# Substitutions in a nanobody against a spore coat protein

The surface this nanobody covers on the spore coat protein of a Syntrophomonadaceae bacterium is formed by two helical stretches and the loop at the start of the chain. Leucines, methionines and a phenylalanine lie there among charged and polar side chains. Every structure here is computed, and every effect on binding reflects a prediction model's assessment of the interface rather than a measurement.

Target sequence: MKKLTPAEMLQLRELIQMEANALAMARVTHHVIQDPEFKSLSDAGIKAMENRVREMQMFINDHDLIPRGVQ

Starting nanobody: QVQLVESGGGVVQTGDSLMLSCTVSGHTFSIYAMGWFRQTPRKQREFVAAIVRSSGATIYGNSVKGRFTVSRDNAKNMVYLRMNSLKPEDTAVYFCAVALSFSLEVFYEEGYDYWGQGTQVTVSS

Backbone model:
Amino acid sequence: MKKLTPAEMLQLRELIQMEANALAMARVTHHVIQDPEFKSLSDAGIKAMENRVREMQMFINDHDLIPRGVQ
Amino acid sequence: QVQLVESGGGVVQTGDSLMLSCTVSGHTFSIYAMGWFRQTPRKQREFVAAIVRSSGATIYGNSVKGRFTVSRDNAKNMVYLRMNSLKPEDTAVYFCAVALSFSLEVFYEEGYDYWGQGTQVTVSS
Repeated sequence: MKKLTPAEMLQLRELIQMEANALAMARVTHHVIQDPEFKSLSDAGIKAMENRVREMQMFINDHDLIPRGVQ
Repeated sequence: QVQLVESGGGVVQTGDSLMLSCTVSGHTFSIYAMGWFRQTPRKQREFVAAIVRSSGATIYGNSVKGRFTVSRDNAKNMVYLRMNSLKPEDTAVYFCAVALSFSLEVFYEEGYDYWGQGTQVTVSS
């Protein structure tokens, strides 16, 4: 299993924050979709994004707890 | 499935800028991230940059951060790499790549599912 460098971990945190922001926007947009097929695709995309954000945040939290020096 | 074609490679001078393009076609709705790698002879592919298709979030390899910018145009299914302040050590074949799902290997070639054929960039001193 590959271990991320501190620089890679920082970039991953920034990426996760941007994904969380995009998820919030997607949820707002979802409520105005009228086309049932498009709404179904939107819902599936939101669920996939929710799962990814959750997994990435859990990894970051576990990694922070283990390598914490000055936090 | 997904097909990738790079363009924009060539021969330039140290300090020049160059922009690479990658046309992404096929079933693009399941793409998580689009990225760039580079390879010199006798070396493994080195991660250069990637962008998350939906959010636009970007990540960079340490050797190019601050000089290169990855971007995308989802309406045209294009991903771009703008390379500034080019150095001879940037000489390589540049590959466009697509990841269908997130993994911690997003910084490594193992995290990517589809690849282009590559475009040569040569930076003269």

Residues are numbered sequentially along each chain, not by an antibody scheme, and CDR1 to CDR3 are the nanobody's binding loops. Each trial modifies the baseline, meaning the best design so far, and is compared with it.

1. The first substitution is tyrosine 32 to tryptophan in CDR1. The starting design has no reliable placement on the target, so the tyrosine's contacts are unknown. Predicted affinity rises, and Trp32 enters the baseline. It rests against target Arg52 and Met56, where its broad ring probably offers both long side chains more surface.

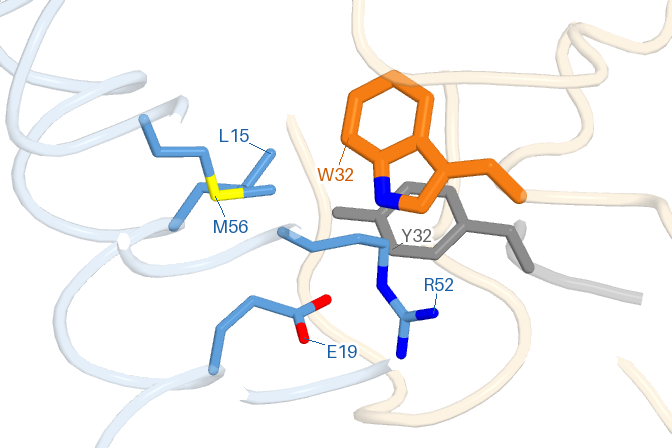
Tyrosine 32 to tryptophan near target Arg52 and Met56, with the old side chain gray, the new one orange and target residues blue. These views use one predicted model apiece and draw its polar contacts as dashes; some don't hold up in repeat predictions, and the text doesn't count them.

2. In CDR2, valine 52 to threonine changes a residue lying against target Leu15. The substitution is computed to be favorable and is kept. Thr52 retains Leu15 and hydrogen-bonds to target Glu19. Binder Ser55 gains contact with target Met18 and a backbone hydrogen bond to Glu19, while binder Phe107 leaves target Gln11. Threonine, shaped like valine but bearing a hydroxyl, seems to suit this partly polar spot.

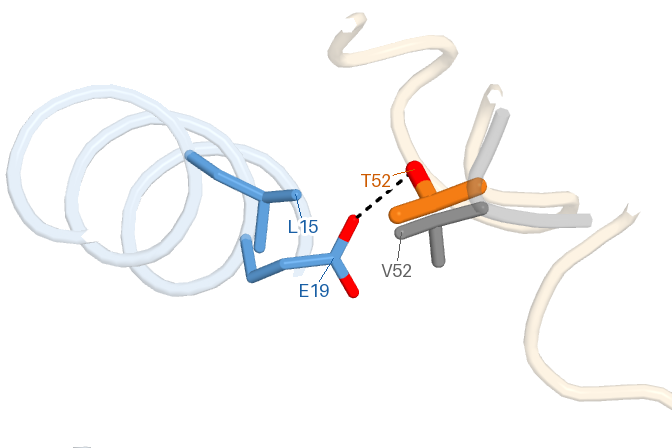
Valine 52 to threonine, beside target Leu15 and Glu19.

3. Phenylalanine 107 to serine replaces a CDR3 ring that contacts target Leu4 and Glu8. Predicted affinity falls sharply, so Phe107 stays. The variant cannot be placed with confidence, suggesting that the ring anchors CDR3 near the start of the target chain.

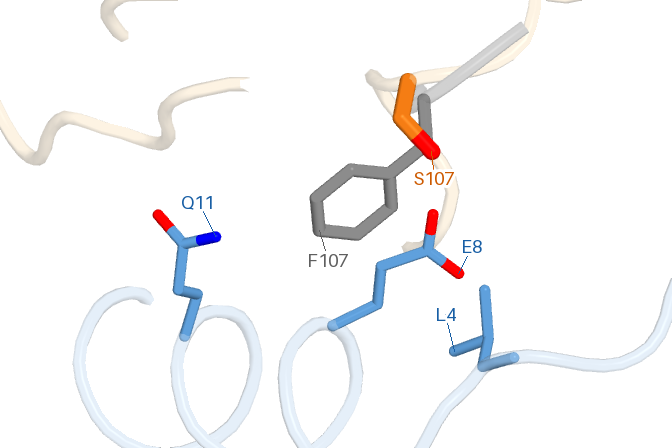
Phenylalanine 107 to serine, overlaid on the earlier pose with target Leu4, Glu8 and Gln11.

4. Tryptophan 32 to valine exchanges the ring lying on target Arg52 and Met56. This is computed to be unfavorable, and the baseline stands. Val32 reaches only Arg52, and binder Phe102 trades target Leu12 for Arg52. Valine is probably too short to span the patch.

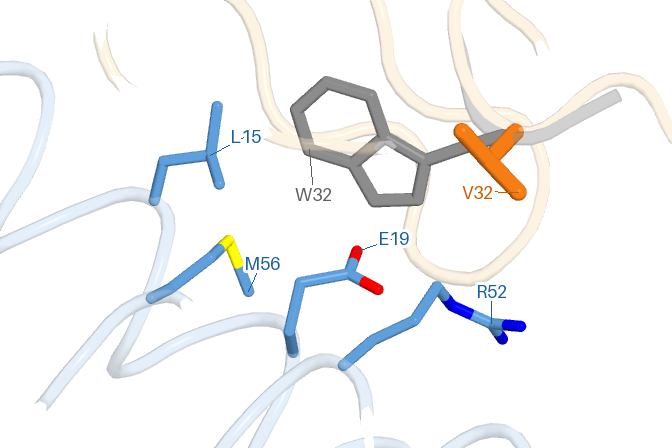
Tryptophan 32 to valine, with target Leu15, Arg52 and Met56.

5. Glycine 56 to valine adds a side chain where CDR2 grazes target Met18. Predicted affinity falls, and glycine is retained. Val56 still only grazes Met18. Binder Ile59 gains target Leu15, but Ser55 loses its backbone hydrogen bond to target Glu19, so glycine may allow the loop shape that bond needs.

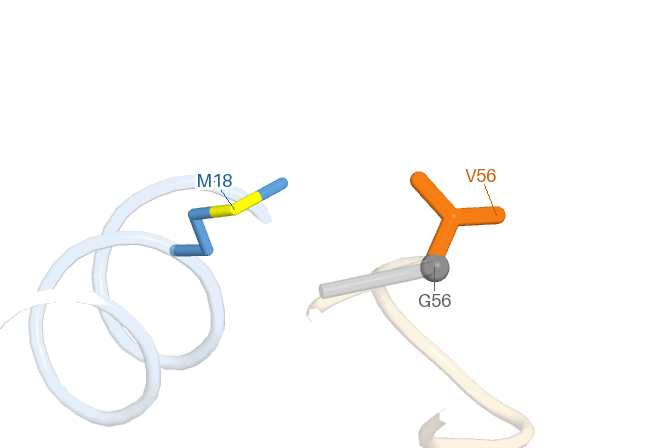
Glycine 56 to valine, beside target Met18.

6. This trial combines serine 54 to proline, phenylalanine 107 to alanine and glutamate 110 to serine. Ser54 hydrogen-bonds to target Glu19 and touches Met49, Phe107 contacts target Leu4 and Glu8, and Glu110 forms a salt bridge with target Lys2. The set is computed to be strongly unfavorable and is dropped. No dependable pose emerges. Losing Phe107 could be enough, given trial 3, but the three effects cannot be separated.

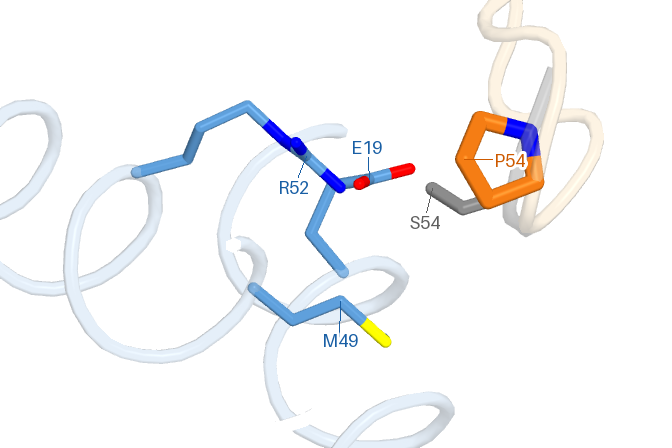
Serine 54 to proline, overlaid on the earlier pose with target Glu19 and Met49.

7. Leucine 104 to glycine removes a CDR3 side chain that sits against target Leu4 and Phe59. Predicted affinity rises, making this the baseline. Gly104 only skims those residues, so the contacts do not explain the gain. Glycine may let the loop settle with less strain.

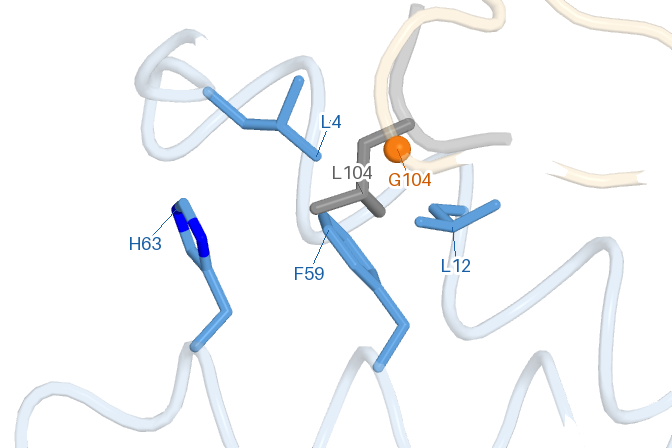
Leucine 104 to glycine, with target Leu4, Leu12 and Phe59.

8. Phenylalanine 29 to leucine and methionine 34 to leucine accompany tyrosine 108 to arginine. The two CDR1 residues have no persistent target contact, while Tyr108 in CDR3 touches target Lys2. Predicted affinity is essentially unchanged, and the baseline stays. Neither leucine engages the target, and Arg108 forms a salt bridge with target Glu8, perhaps exchanging one contact for another of similar worth.

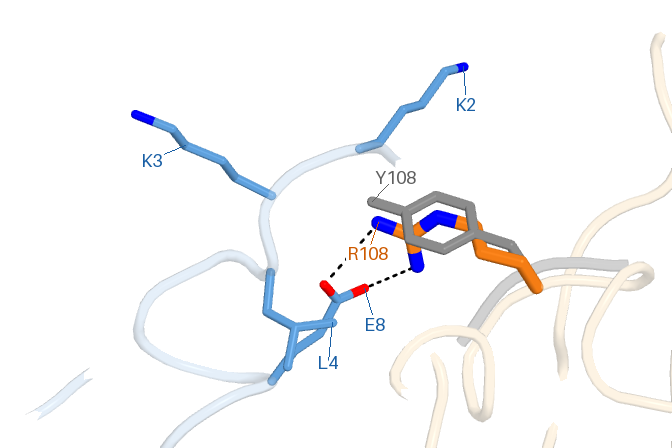
Tyrosine 108 to arginine, near target Lys2 and Glu8.

9. Phenylalanine 29 to leucine now comes with alanine 33 to leucine and serine 54 to alanine. Of the old residues, only Ser54 steadily engages the target, through a hydrogen bond to Glu19. The combination is computed to be favorable, and all three carry forward. Ala54 merely brushes target Glu19, Ala22 and Met49, and the leucines make no lasting contact. Binder Trp32 and Ile59 gain target Leu15, while Phe102 loses target Leu12. The loops may sit slightly differently, but no single substitution can be credited.

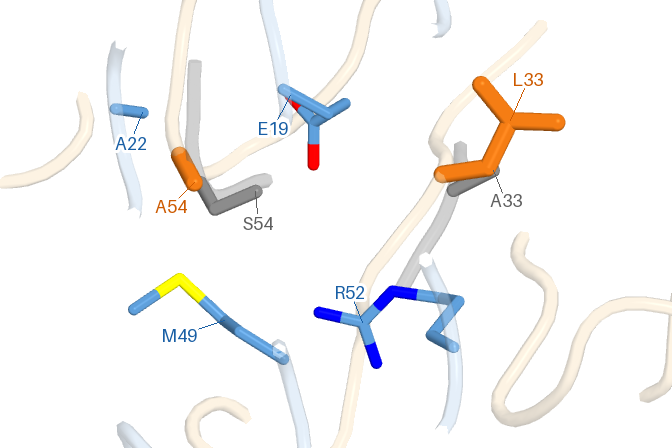
Serine 54 to alanine and alanine 33 to leucine, with target Glu19, Ala22 and Met49.

10. Alanine 57 to isoleucine enlarges a CDR2 residue resting on target Leu15 and Met18. Predicted affinity falls steeply, and Ala57 remains. Ile57 keeps both contacts, but binder Thr52 loses target Leu15 and Glu19, hydrogen bond included. The added bulk probably displaces Thr52. New contacts from binder Phe102 to target Leu12 and binder Tyr108 to target Glu8 do not compensate.

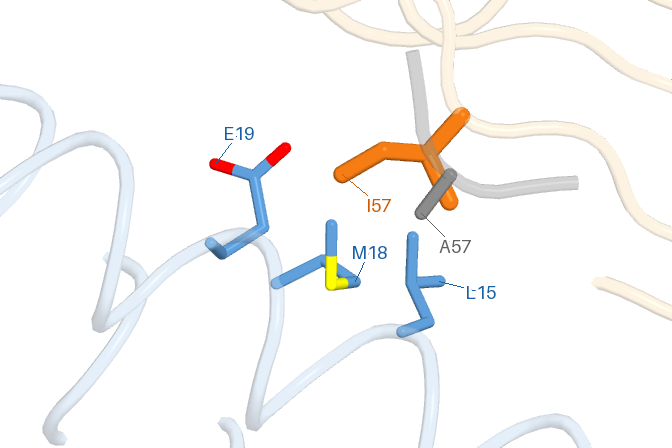
Alanine 57 to isoleucine, with target Leu15, Met18 and Glu19.

11. Three aromatic residues change: tryptophan 32 to tyrosine, phenylalanine 102 to valine and tyrosine 108 to phenylalanine. Trp32 covers target Leu15, Arg52 and Met56; Phe102 covers target Arg52, Glu55, Met56 and Phe59; and Tyr108 touches target Lys2. Computed to be highly unfavorable, the trio is discarded. Tyr32 keeps only Arg52, and Val102 only Arg52 and Glu55, although Phe108 adds target Leu4. Uncovering the target's hydrophobic Leu15, Met56 and Phe59 is a plausible cause, though no substitution is isolated.

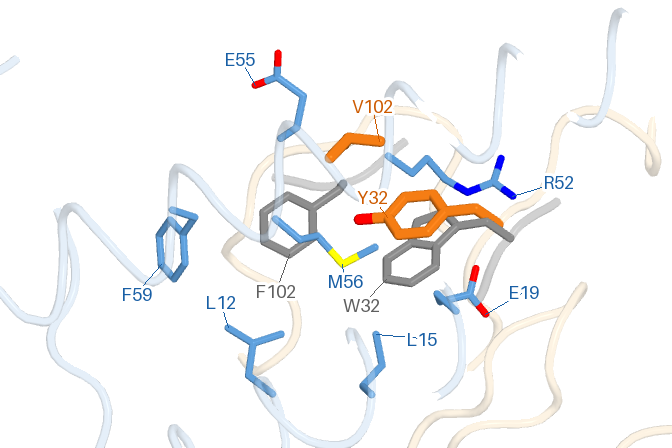
Phenylalanine 102 to valine and tryptophan 32 to tyrosine, with target Leu15, Arg52, Met56 and Phe59.

12. Alanine 54 to isoleucine joins serine 55 to phenylalanine and phenylalanine 107 to tyrosine. Ala54 brushes target Glu19, Ala22 and Met49; Ser55 touches target Met18 and hydrogen-bonds to Glu19; and Phe107 contacts target Leu4 and Glu8. Predicted affinity falls greatly, so none is kept. The model finds no convincing placement. Crowding in CDR2 is possible, but the hydroxyl added at 107 could also matter.

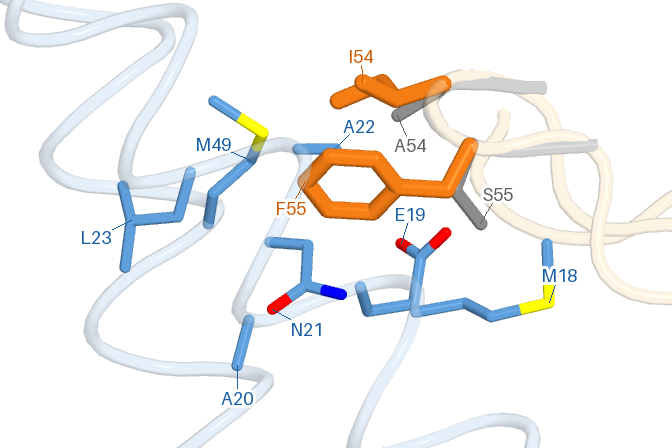
Serine 55 to phenylalanine and alanine 54 to isoleucine, overlaid on the earlier pose with target Met18, Glu19 and Ala22.

13. Threonine 52 to valine restores the starting residue where threonine touches target Leu15 and hydrogen-bonds to Glu19. The reversal is computed to be strongly unfavorable, and Thr52 stays. Val52 touches both residues without the bond, and binder Ser55 loses its packing on target Met18 and Glu19 along with its backbone hydrogen bond. As in trial 2, the hydroxyl appears to position its neighbors too.

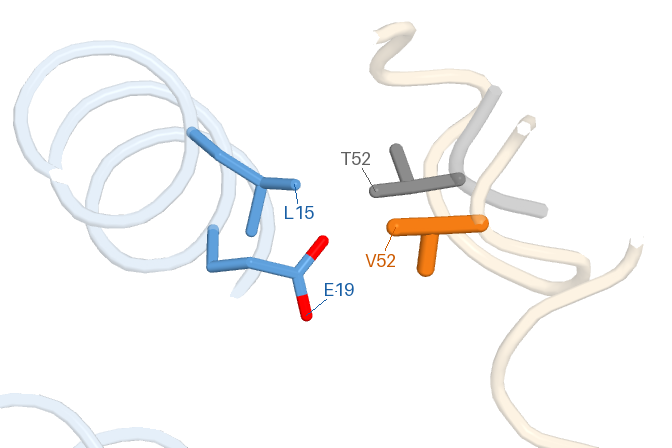
Threonine 52 to valine, beside target Leu15 and Glu19.

14. Glutamate 105 to phenylalanine alters a CDR3 residue touching target Met1. Predicted affinity holds about level, leaving the baseline as it is. Phe105 lies against target Lys2 instead, and this end of the target may be flexible enough to accept either side chain.

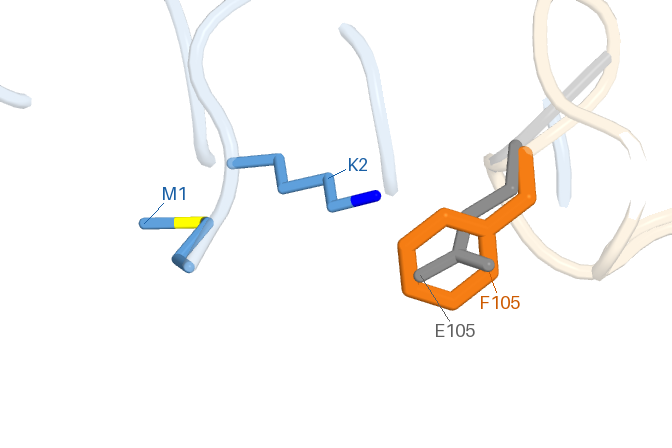
Glutamate 105 to phenylalanine, near target Met1 and Lys2.

15. Serine 55 to tyrosine replaces a residue that touches target Met18 and hydrogen-bonds to Glu19 through both backbone and side chain. There is a large fall in predicted affinity, and serine is retained. Tyr55 reaches target Met18, Ala22 and Met25 but gives up Glu19, while binder Phe107 loses target Leu4. Extra hydrophobic contact apparently cannot replace those hydrogen bonds.

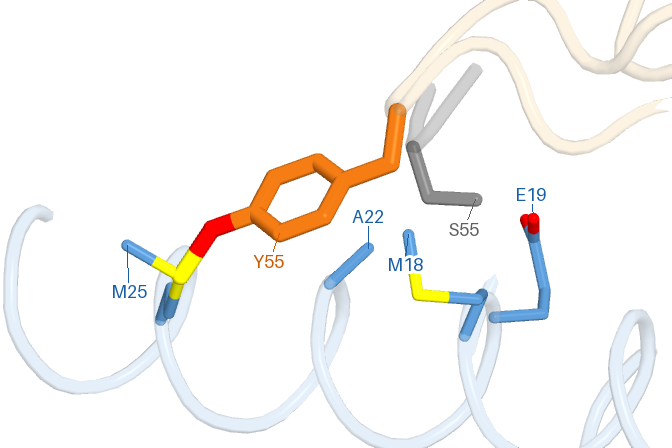
Serine 55 to tyrosine, with target Met18, Glu19, Ala22 and Met25.

16. Tryptophan 32 to histidine changes the ring covering target Leu15, Arg52 and Met56. It is computed to be unfavorable and is not adopted. His32 holds Arg52 and Met56 but misses Leu15, while binder Phe102 regains target Leu12. Like tyrosine and valine, histidine probably supplies less nonpolar surface than this patch can use.

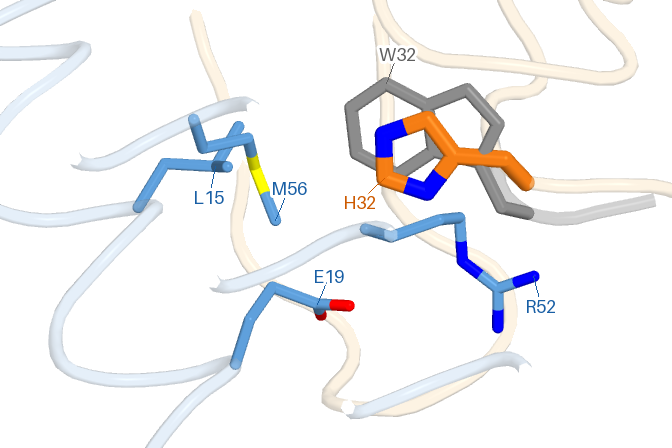
Tryptophan 32 to histidine, with target Leu15, Arg52 and Met56.

17. Threonine 52 to arginine puts a positive charge where threonine touches target Leu15 and hydrogen-bonds to Glu19. Predicted affinity falls far below the baseline, which stands. The arginine forms a salt bridge with Glu19, but leaves Leu15 and approaches the target's own Arg52. Binder Ser55 loses target Met18 and its hydrogen bonds to Glu19. Repulsion and disturbance of the loop likely outweigh the salt bridge.

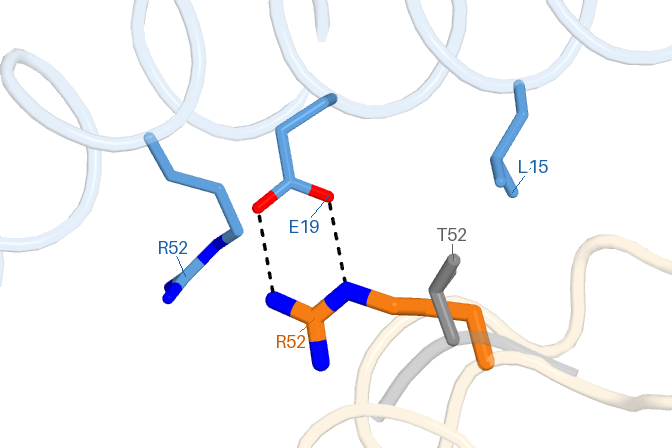
Threonine 52 to arginine, with target Leu15, Glu19 and Arg52.

18. Serine 103 to phenylalanine changes a CDR3 residue in glancing contact with target Met1. The substitution is computed to be very unfavorable, so Ser103 stays. Without a trustworthy pose, contacts cannot explain the result, though a large ring might disrupt the loop beside binder Phe102.

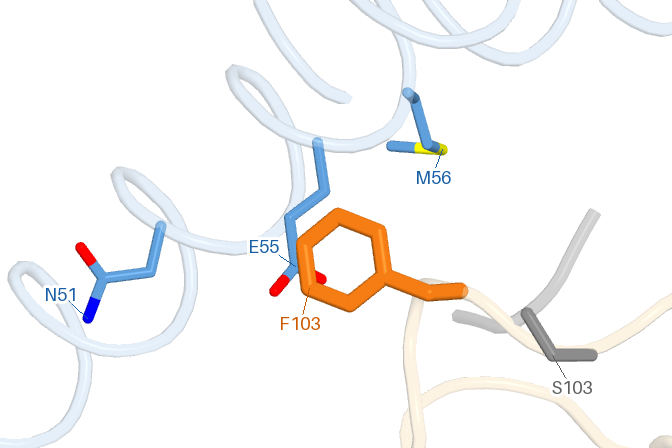
Serine 103 to phenylalanine, overlaid on the earlier pose with target Asn51, Glu55 and Met56.

The best design overall comes from trial 9 and carries Leu29, Trp32, Leu33, Thr52, Ala54 and Gly104. Its interface is confidently modelled, and its predicted affinity is far above that of the start.

Final nanobody: QVQLVESGGGVVQTGDSLMLSCTVSGHTLSIWLMGWFRQTPRKQREFVAAITRASGATIYGNSVKGRFTVSRDNAKNMVYLRMNSLKPEDTAVYFCAVALSFSGEVFYEEGYDYWGQGTQVTVSS

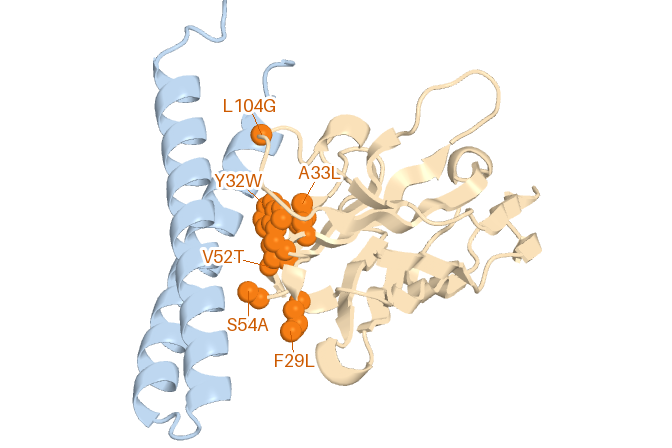
The final complex, with the target pale blue, the binder pale orange and side chains that differ from the start as orange spheres.

Against this target, the predictions favor small hydrogen-bonding residues around Glu19 and large aromatic ones over the hydrophobic patches. Binder Thr52 and Ser55 supply the hydroxyls, with compact Gly56 and Ala57 beside them. Trp32 covers target Leu15, Arg52 and Met56, Phe102 extends that coverage to target Glu55 and Phe59, and Phe107 rests on target Leu4 and Glu8. Binder Ile59 and the backbone of Tyr60 also meet target Gln11, though neither is varied. Glycine is preferred to leucine at binder position 104, while 105 and perhaps 108 look tolerant. The predictions argue against bulky side chains at binder positions 52, 55, 56, 57 and 103, against shrinking the rings at 32, 107 and probably 102, and against reaching for target Glu19 with an arginine that lands beside target Arg52.